# Side-chain replacements in a minibinder against a virion structural protein

The target is a virion structural protein.

Target sequence: MTPYDAFQDWLASILGEGYQYSRGMWVDHPSLDSAFIAAIQQTGGPPTQVDIRRLRFKVILLGPKGVRKHVVDVGNSIETLAQAALGDSVPCGAASVRAIGAPIGPGYTTENRAWYSLDLEVLY

Starting binder sequence: GIGAMMEAEDENGNTIDVLFEIKFDEDGNPSFYISSPNGITPLSKEEARKILEEHEDEFREFFAENLDADLYDRIMAQLQ

Computed backbone of the complex, before any changes:
């Protein structure tokens, strides 16, 4: 299991059912018009060889296409994620997880998907 | 459309998070946008070309895995 896969599993355990997961990018396929989307990008950690392994994940949560009112649902989801990062549950094999800064948003895509994003750091 | 997370610089040189979006019309012609909490800004063909070239390998891989392996080349041909 890669760190990315472990993070995605952890994120899914926090958000519950209802999100479709995508690596870094998403596509507005018609089958996803009514879907909530969680896009996860693993970004670089510290470059030094002797440091504790620190991995960064950027999470963007998006609501359904064309329905801006779901901004409340997406906002609740990102806040739940931020709160979970303060708790005891961590990705498989990790020592800890924490949010880096506050959630960013709300924003709206060109297809009127509401979105929020949050950066997280995972220590191994 | 297609969306990608990326980092951009604001007017002060600070790194900020934005969404780069590609939207296709009924004829399949692409248009490009940057979305942020402050709103949606359309991109010129030249601005879009620079982003797509800068991240070519990432876009090619995503399109090949999730859409159409030829999509990157078709988009770039329209940005000439």
């Amino acid at each position: 299991m890669t760190p990315y896969d472990a993070f995605q599993d952890w994120l899914a355990s926090i958000l519950g059912e209802g999100y479709q997961y995508s690596r870094g990018m998403w596509v507005d396929h018609p089958s996803l018009d009514s879907a909530f989307i969680a896009a996860i990008q693993q970004t670089g950690g510290p470059p030094t060889q002797v440091d504790i392994r620190r991995l960064r994940f950027k999470v963007i949560l998006l609501g359904p296409k064309g329905v801006r009112k779901h901004v409340v649902d997406v906002g609740n989801s990102i806040e739940t994620l931020a709160q979970a990062a303060l708790g005891d549950s961590v990705p498989c094999g990790a020592a800890s997880v924490r949010a880096i800064g506050a959630p960013i948003g709300p924003g709206y895509t060109t297809e009127n998907r509401a979105w929020y994003s949050l950066d997280l750091e995972v220590l191994y | 459309g297609i969306g990608a997370m990326m980092e951009a610089e604001d007017e002060n040189g600070n790194t900020i998070d934005v969404l780069f979006e590609i939207k296709f019309d009924e004829d399949g012609n692409p248009s490009f946008y940057i979305s942020s909490p402050n709103g949606i800004t359309p991109l010129s063909k030249e601005e879009a070309r620079k982003i797509l070239e800068e991240h070519e390998d990432e876009f090619r891989e995503f399109f090949a895995e999730n859409l159409d392996a030829d999509l990157y080349d078709r988009i770039m041909a329209q940005l000439q």

All structures and outcomes here are computed predictions, and none has been confirmed by experiment.

## Design 1

With valine in place of the binder's Ser35 and tyrosine in place of its Leu67, we would expect binding on par with the starting design's. Val35 gains packing against target Trp115, while Tyr67 gives up most of leucine's contact with target Val27. The effects may cancel, and the starting sequence remains the working design.

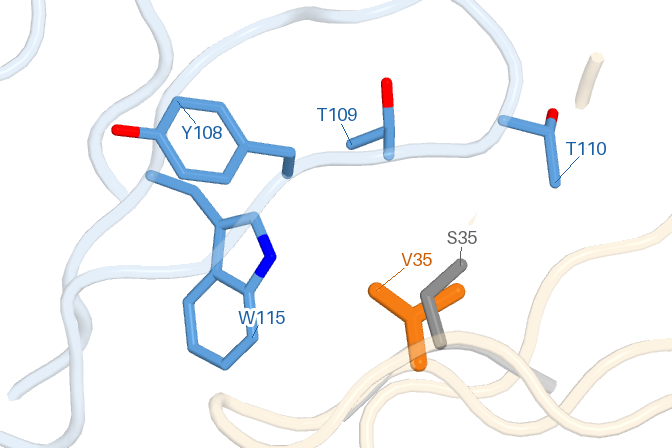
Valine (orange) in place of Ser35 (gray), with target Tyr108, Thr109, Thr110 and Trp115 (blue). Throughout, dashed lines are the polar contacts of just the one model drawn; only those that persist from model to model count as bonds in the text.

## Design 2

Phenylalanine in place of Asp17 and proline in place of Ile40 are predicted to make a poorer binder than the working design. Phe17 lies against target Lys58 and Ile104 but cannot keep aspartate's salt bridge to the lysine. Pro40 still meets target Thr110, while binder Pro37 loses its packing. Either replacement could be responsible.

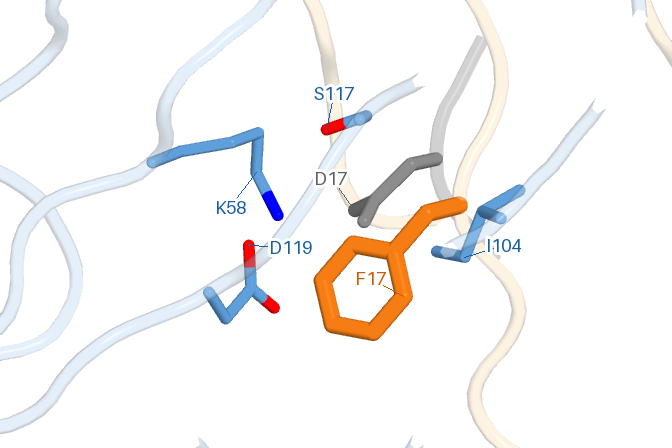
Phenylalanine in place of Asp17, with target Lys58, Ile104, Ser117 and Asp119.

## Design 3

The predicted outcome of glycine in place of Ile2 and asparagine in place of Tyr33 is no real change in binding. Position 2 only grazes the target before and after, and Asn33 rests on target Thr110 as tyrosine does. Neither large side chain appears essential here, and the working design stands.

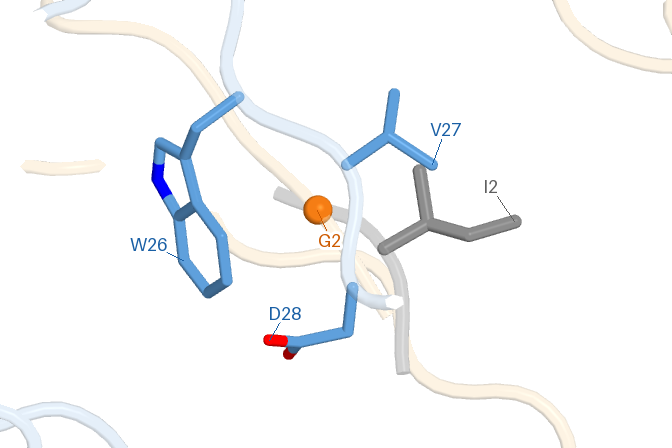
Glycine in place of Ile2, with target Trp26, Val27 and Asp28.

## Design 4

Histidine in place of Ser35, with methionine in place of Ser36, weakens predicted affinity. Both serines only skim the target. His35 adds a hydrogen bond to the backbone of target Tyr108 and packs against target Thr109 and Trp115, whereas Met36 finds no steady partner. Binder Met5, Pro37 and Phe62 each lose some packing, suggesting that the added bulk disturbs the fit.

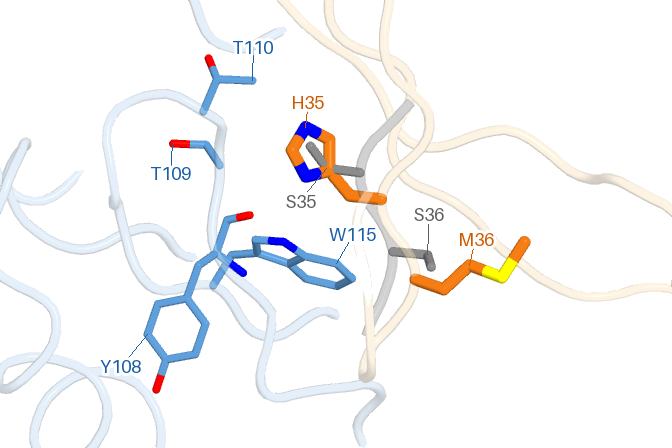
Histidine and methionine in place of Ser35 and Ser36, with target Tyr108, Thr109, Thr110 and Trp115.

## Design 5

Phenylalanine in place of Ile40 and threonine in place of Phe59 are together modelled as unfavorable for binding. The positions keep their respective target partners, Thr110 and Met25. However, binder Phe62 and Leu67, on the same helix as position 59, lose packing on target Trp26 and Val27, so that helix may sit less snugly.

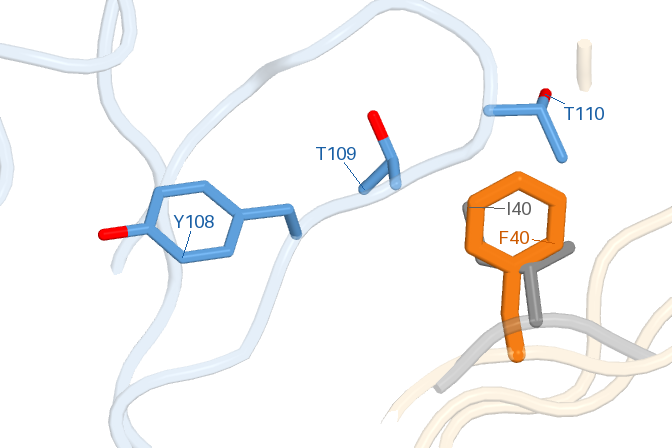
Phenylalanine in place of Ile40, with target Tyr108, Thr109 and Thr110.

## Design 6

For histidine in place of Tyr33, we would expect binding to match the working design's. Either ring reaches from the third strand to target Thr110, a contact that seems not to require tyrosine. The replacement is not kept.

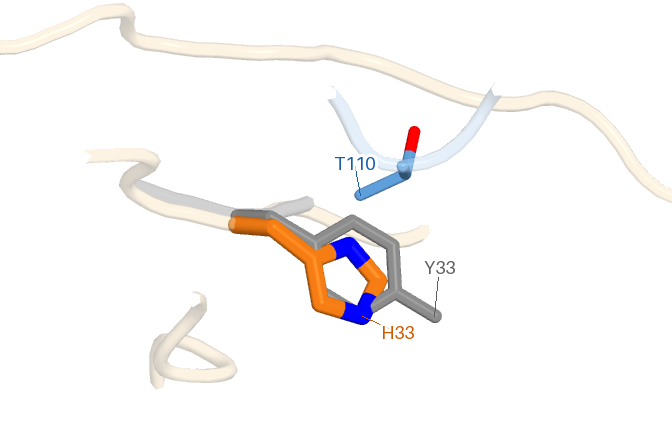
Histidine in place of Tyr33, with target Thr110.

## Design 7

Valine in place of Glu9 and glycine in place of Glu21 are predicted to make a better binder, which becomes the working design. Position 9 has no steady target contact in either form, and Gly21 forfeits glutamate's packing and its hydrogen bonds to target Thr110. The local contacts therefore do not explain the gain. Elsewhere, binder Gly1 adds backbone hydrogen bonds to target Asp28 and Glu111, and binder Ile2 settles onto target Val27, which may compensate.

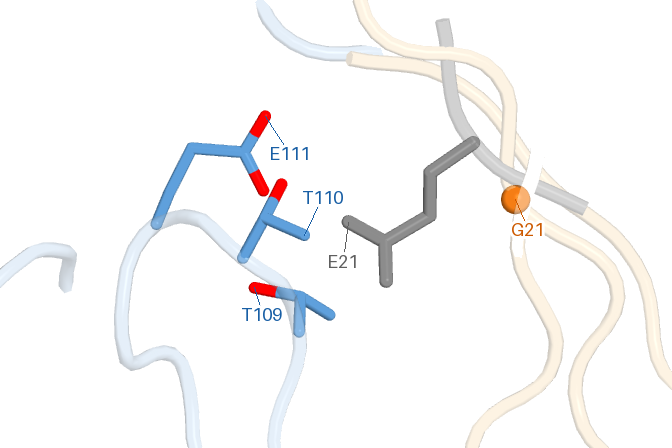
Glycine in place of Glu21, with target Thr109, Thr110 and Glu111.

## Design 8

The computed outcome of tyrosine in place of Ala4 and leucine in place of Asp17 is a loss of binding. Tyr4 adds packing on target Met25 and Gln41, but Leu17 trades the salt bridge to target Lys58 for nonpolar contact. As in design 2, losing that charge pair is a plausible cause, though neither design isolates it.

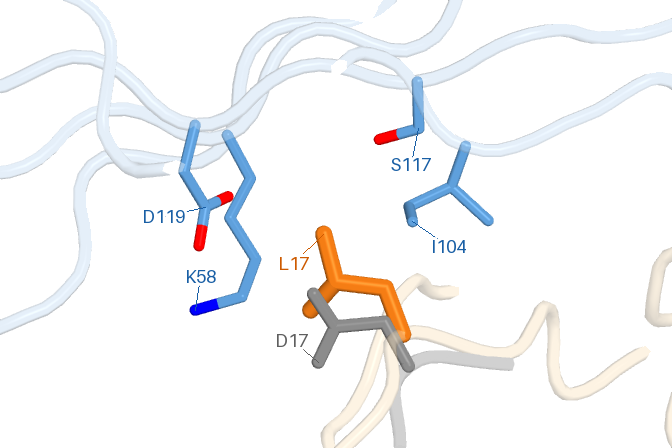
Leucine in place of Asp17, with target Lys58, Ile104, Ser117 and Asp119.

## Design 9

Tyrosine in place of Ile40 lowers predicted affinity. Isoleucine, on the fourth strand, sits against target Thr110, whereas tyrosine hardly engages it, and binder Tyr33 loses its hydrogen bond to that threonine's backbone. The site probably suits a compact aliphatic group better than an aromatic ring, consistent with design 5.

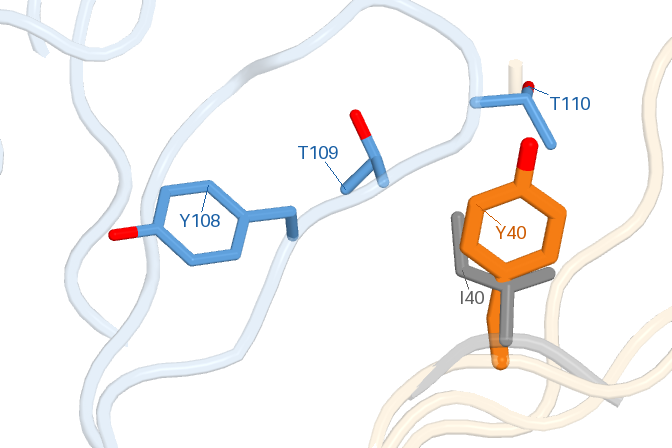
Tyrosine in place of Ile40, with target Tyr108, Thr109 and Thr110.

## Design 10

Leucine in place of Thr15 is modelled as neutral for binding. Neither side chain at this second-strand position makes lasting contact with the target, so the extra hydrophobic surface presumably goes unused. The working design is unchanged.

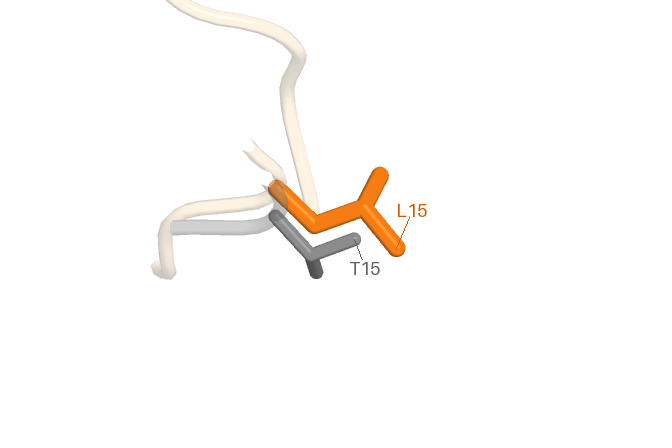
Leucine in place of Thr15, with no target residue near enough to show.

## Design 11

For isoleucine in place of Gly3, we would expect far stronger binding than the working design's. Glycine, on the first strand, offers only a backbone hydrogen bond to target Trp26. Isoleucine keeps it and adds packing against target Trp26 and Asp28, while binder Met5 gains a backbone bond to target Gly24 and packing on target Gly24 and Ala39.

Beta-branched residues favor extended strands, so isoleucine probably steadies the backbone pairing as well as covering the tryptophan. This becomes the working design.

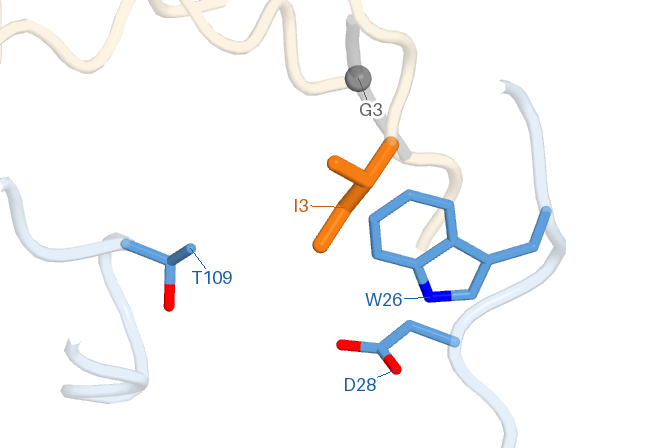
Isoleucine in place of Gly3, with target Trp26, Asp28 and Thr109.

## Design 12

Serine in place of Tyr33 and leucine in place of Ser36 are predicted to leave a poorer binder. Ser33 scarcely reaches target Thr110, and Leu36, like the serine it replaces, only brushes the surface. Serine may be too short where asparagine and histidine suffice, or bulk at position 36 may be unwelcome, as design 4 also suggests.

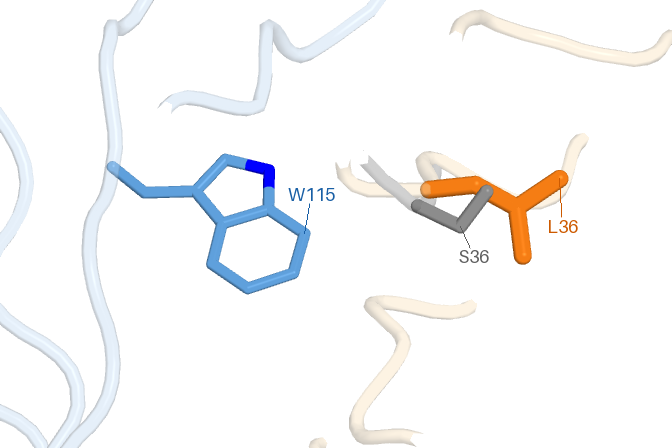
Leucine in place of Ser36, with target Trp115.

## Design 13

The predicted outcome of valine in place of Ile2 and glutamate in place of Gly21 is a gain in binding, and both enter the working design. Val2 packs against target Met25, which isoleucine only grazes. Glu21 recovers its packing on target Thr109 and Thr110 and its hydrogen bonds to the latter's backbone and side chain. These look useful, but removing Glu21 also accompanies a gain in design 7, so its own contribution is unresolved.

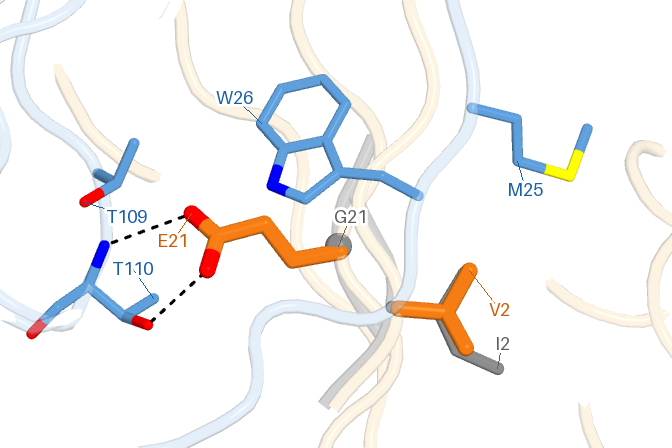
Glutamate in place of Gly21 and valine in place of Ile2, with target Met25, Trp26, Thr109 and Thr110.

## Design 14

Threonine in place of Met5, with tyrosine in place of Leu19, greatly weakens predicted affinity. Methionine lies among target Gly24, Ala39, Ile40, Gln41, Lys58 and Ile60. Threonine adds hydrogen bonds but packs only against the last of these. Tyr19 retains leucine's contacts with target Ile60 and Trp115 and bonds to target Ser117. The new polar contacts seemingly cannot repay the lost packing, although Tyr19 may share the blame.

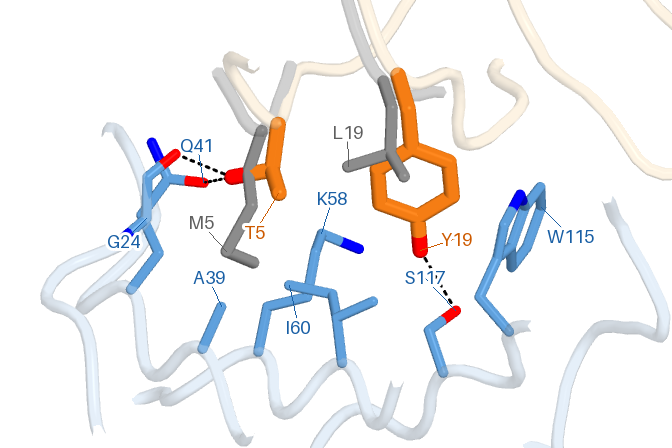
Threonine in place of Met5 and tyrosine in place of Leu19, with target Gly24, Gln41, Ile60, Trp115 and Ser117.

## Design 15

Valine in place of Ile3 is computed to be neutral for binding. It preserves the backbone bond to target Trp26 and the packing on target Trp26 and Asp28, so the smaller beta-branched residue appears sufficient. The working design keeps isoleucine.

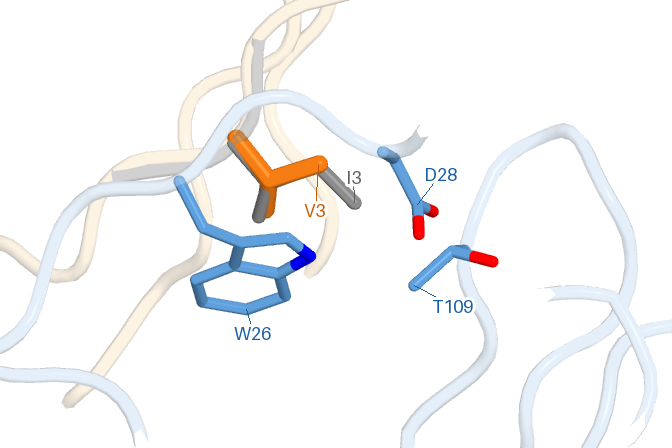
Valine in place of Ile3, with target Trp26, Asp28 and Thr109.

## Design 16

With tyrosine in place of Gly1 and histidine in place of Met5, we would expect far weaker binding than the working design's. Tyr1 adds side-chain contacts with target Asp28 and Glu111. His5 hydrogen-bonds to target Gln41 but loses methionine's packing there and on target Gly24, Ala39 and Ile40. A rigid polar ring probably fills this site poorly, though its effect cannot be separated from Tyr1's.

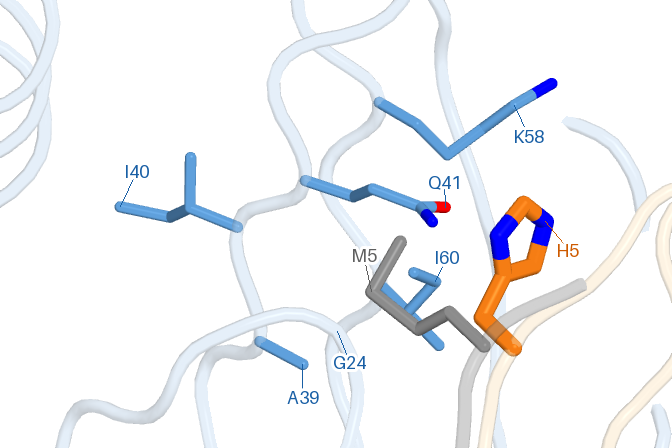
Histidine in place of Met5, with target Gly24, Ala39, Ile40, Gln41, Lys58 and Ile60.

## What the target asks of a binder

The best overall is design 13, predicted to bind far better than the start. It carries Val2, Ile3 and Val9, with the original Glu21 restored.

Final sequence: GVIAMMEAVDENGNTIDVLFEIKFDEDGNPSFYISSPNGITPLSKEEARKILEEHEDEFREFFAENLDADLYDRIMAQLQ

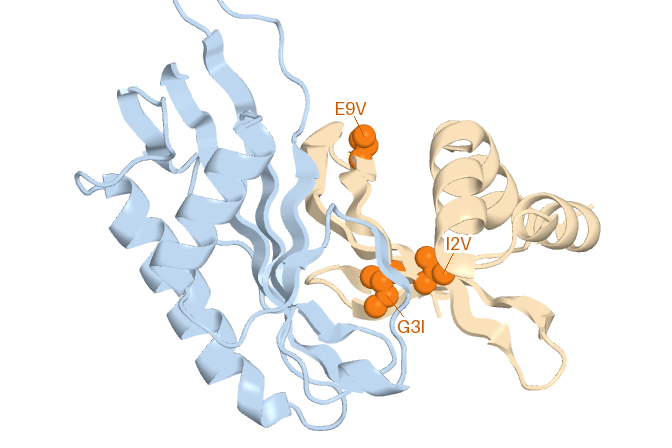
The final complex, with the target pale blue, the binder pale orange and side chains that differ from the start as orange spheres.

The predictions favor a first strand that pairs with the target backbone at Gly24 and Trp26 and covers the neighboring surface with nonpolar side chains. The clearest preference is for isoleucine or valine at binder position 3. Flexible, hydrophobic methionine also appears favored at position 5, since both paired replacements involving it bring large predicted losses.

Elsewhere on the binder, the predictions favor isoleucine at 40 against target Thr110 and, less certainly, aspartate at 17 beside target Lys58, a small residue at 36, and Val2 together with Glu21. Position 33 accepts tyrosine, histidine or asparagine. The choices to avoid are glycine at 3, an aromatic ring at 40, and probably nonpolar residues at 17, bulk at 36 and any exchange of Met5's broad packing for hydrogen bonds.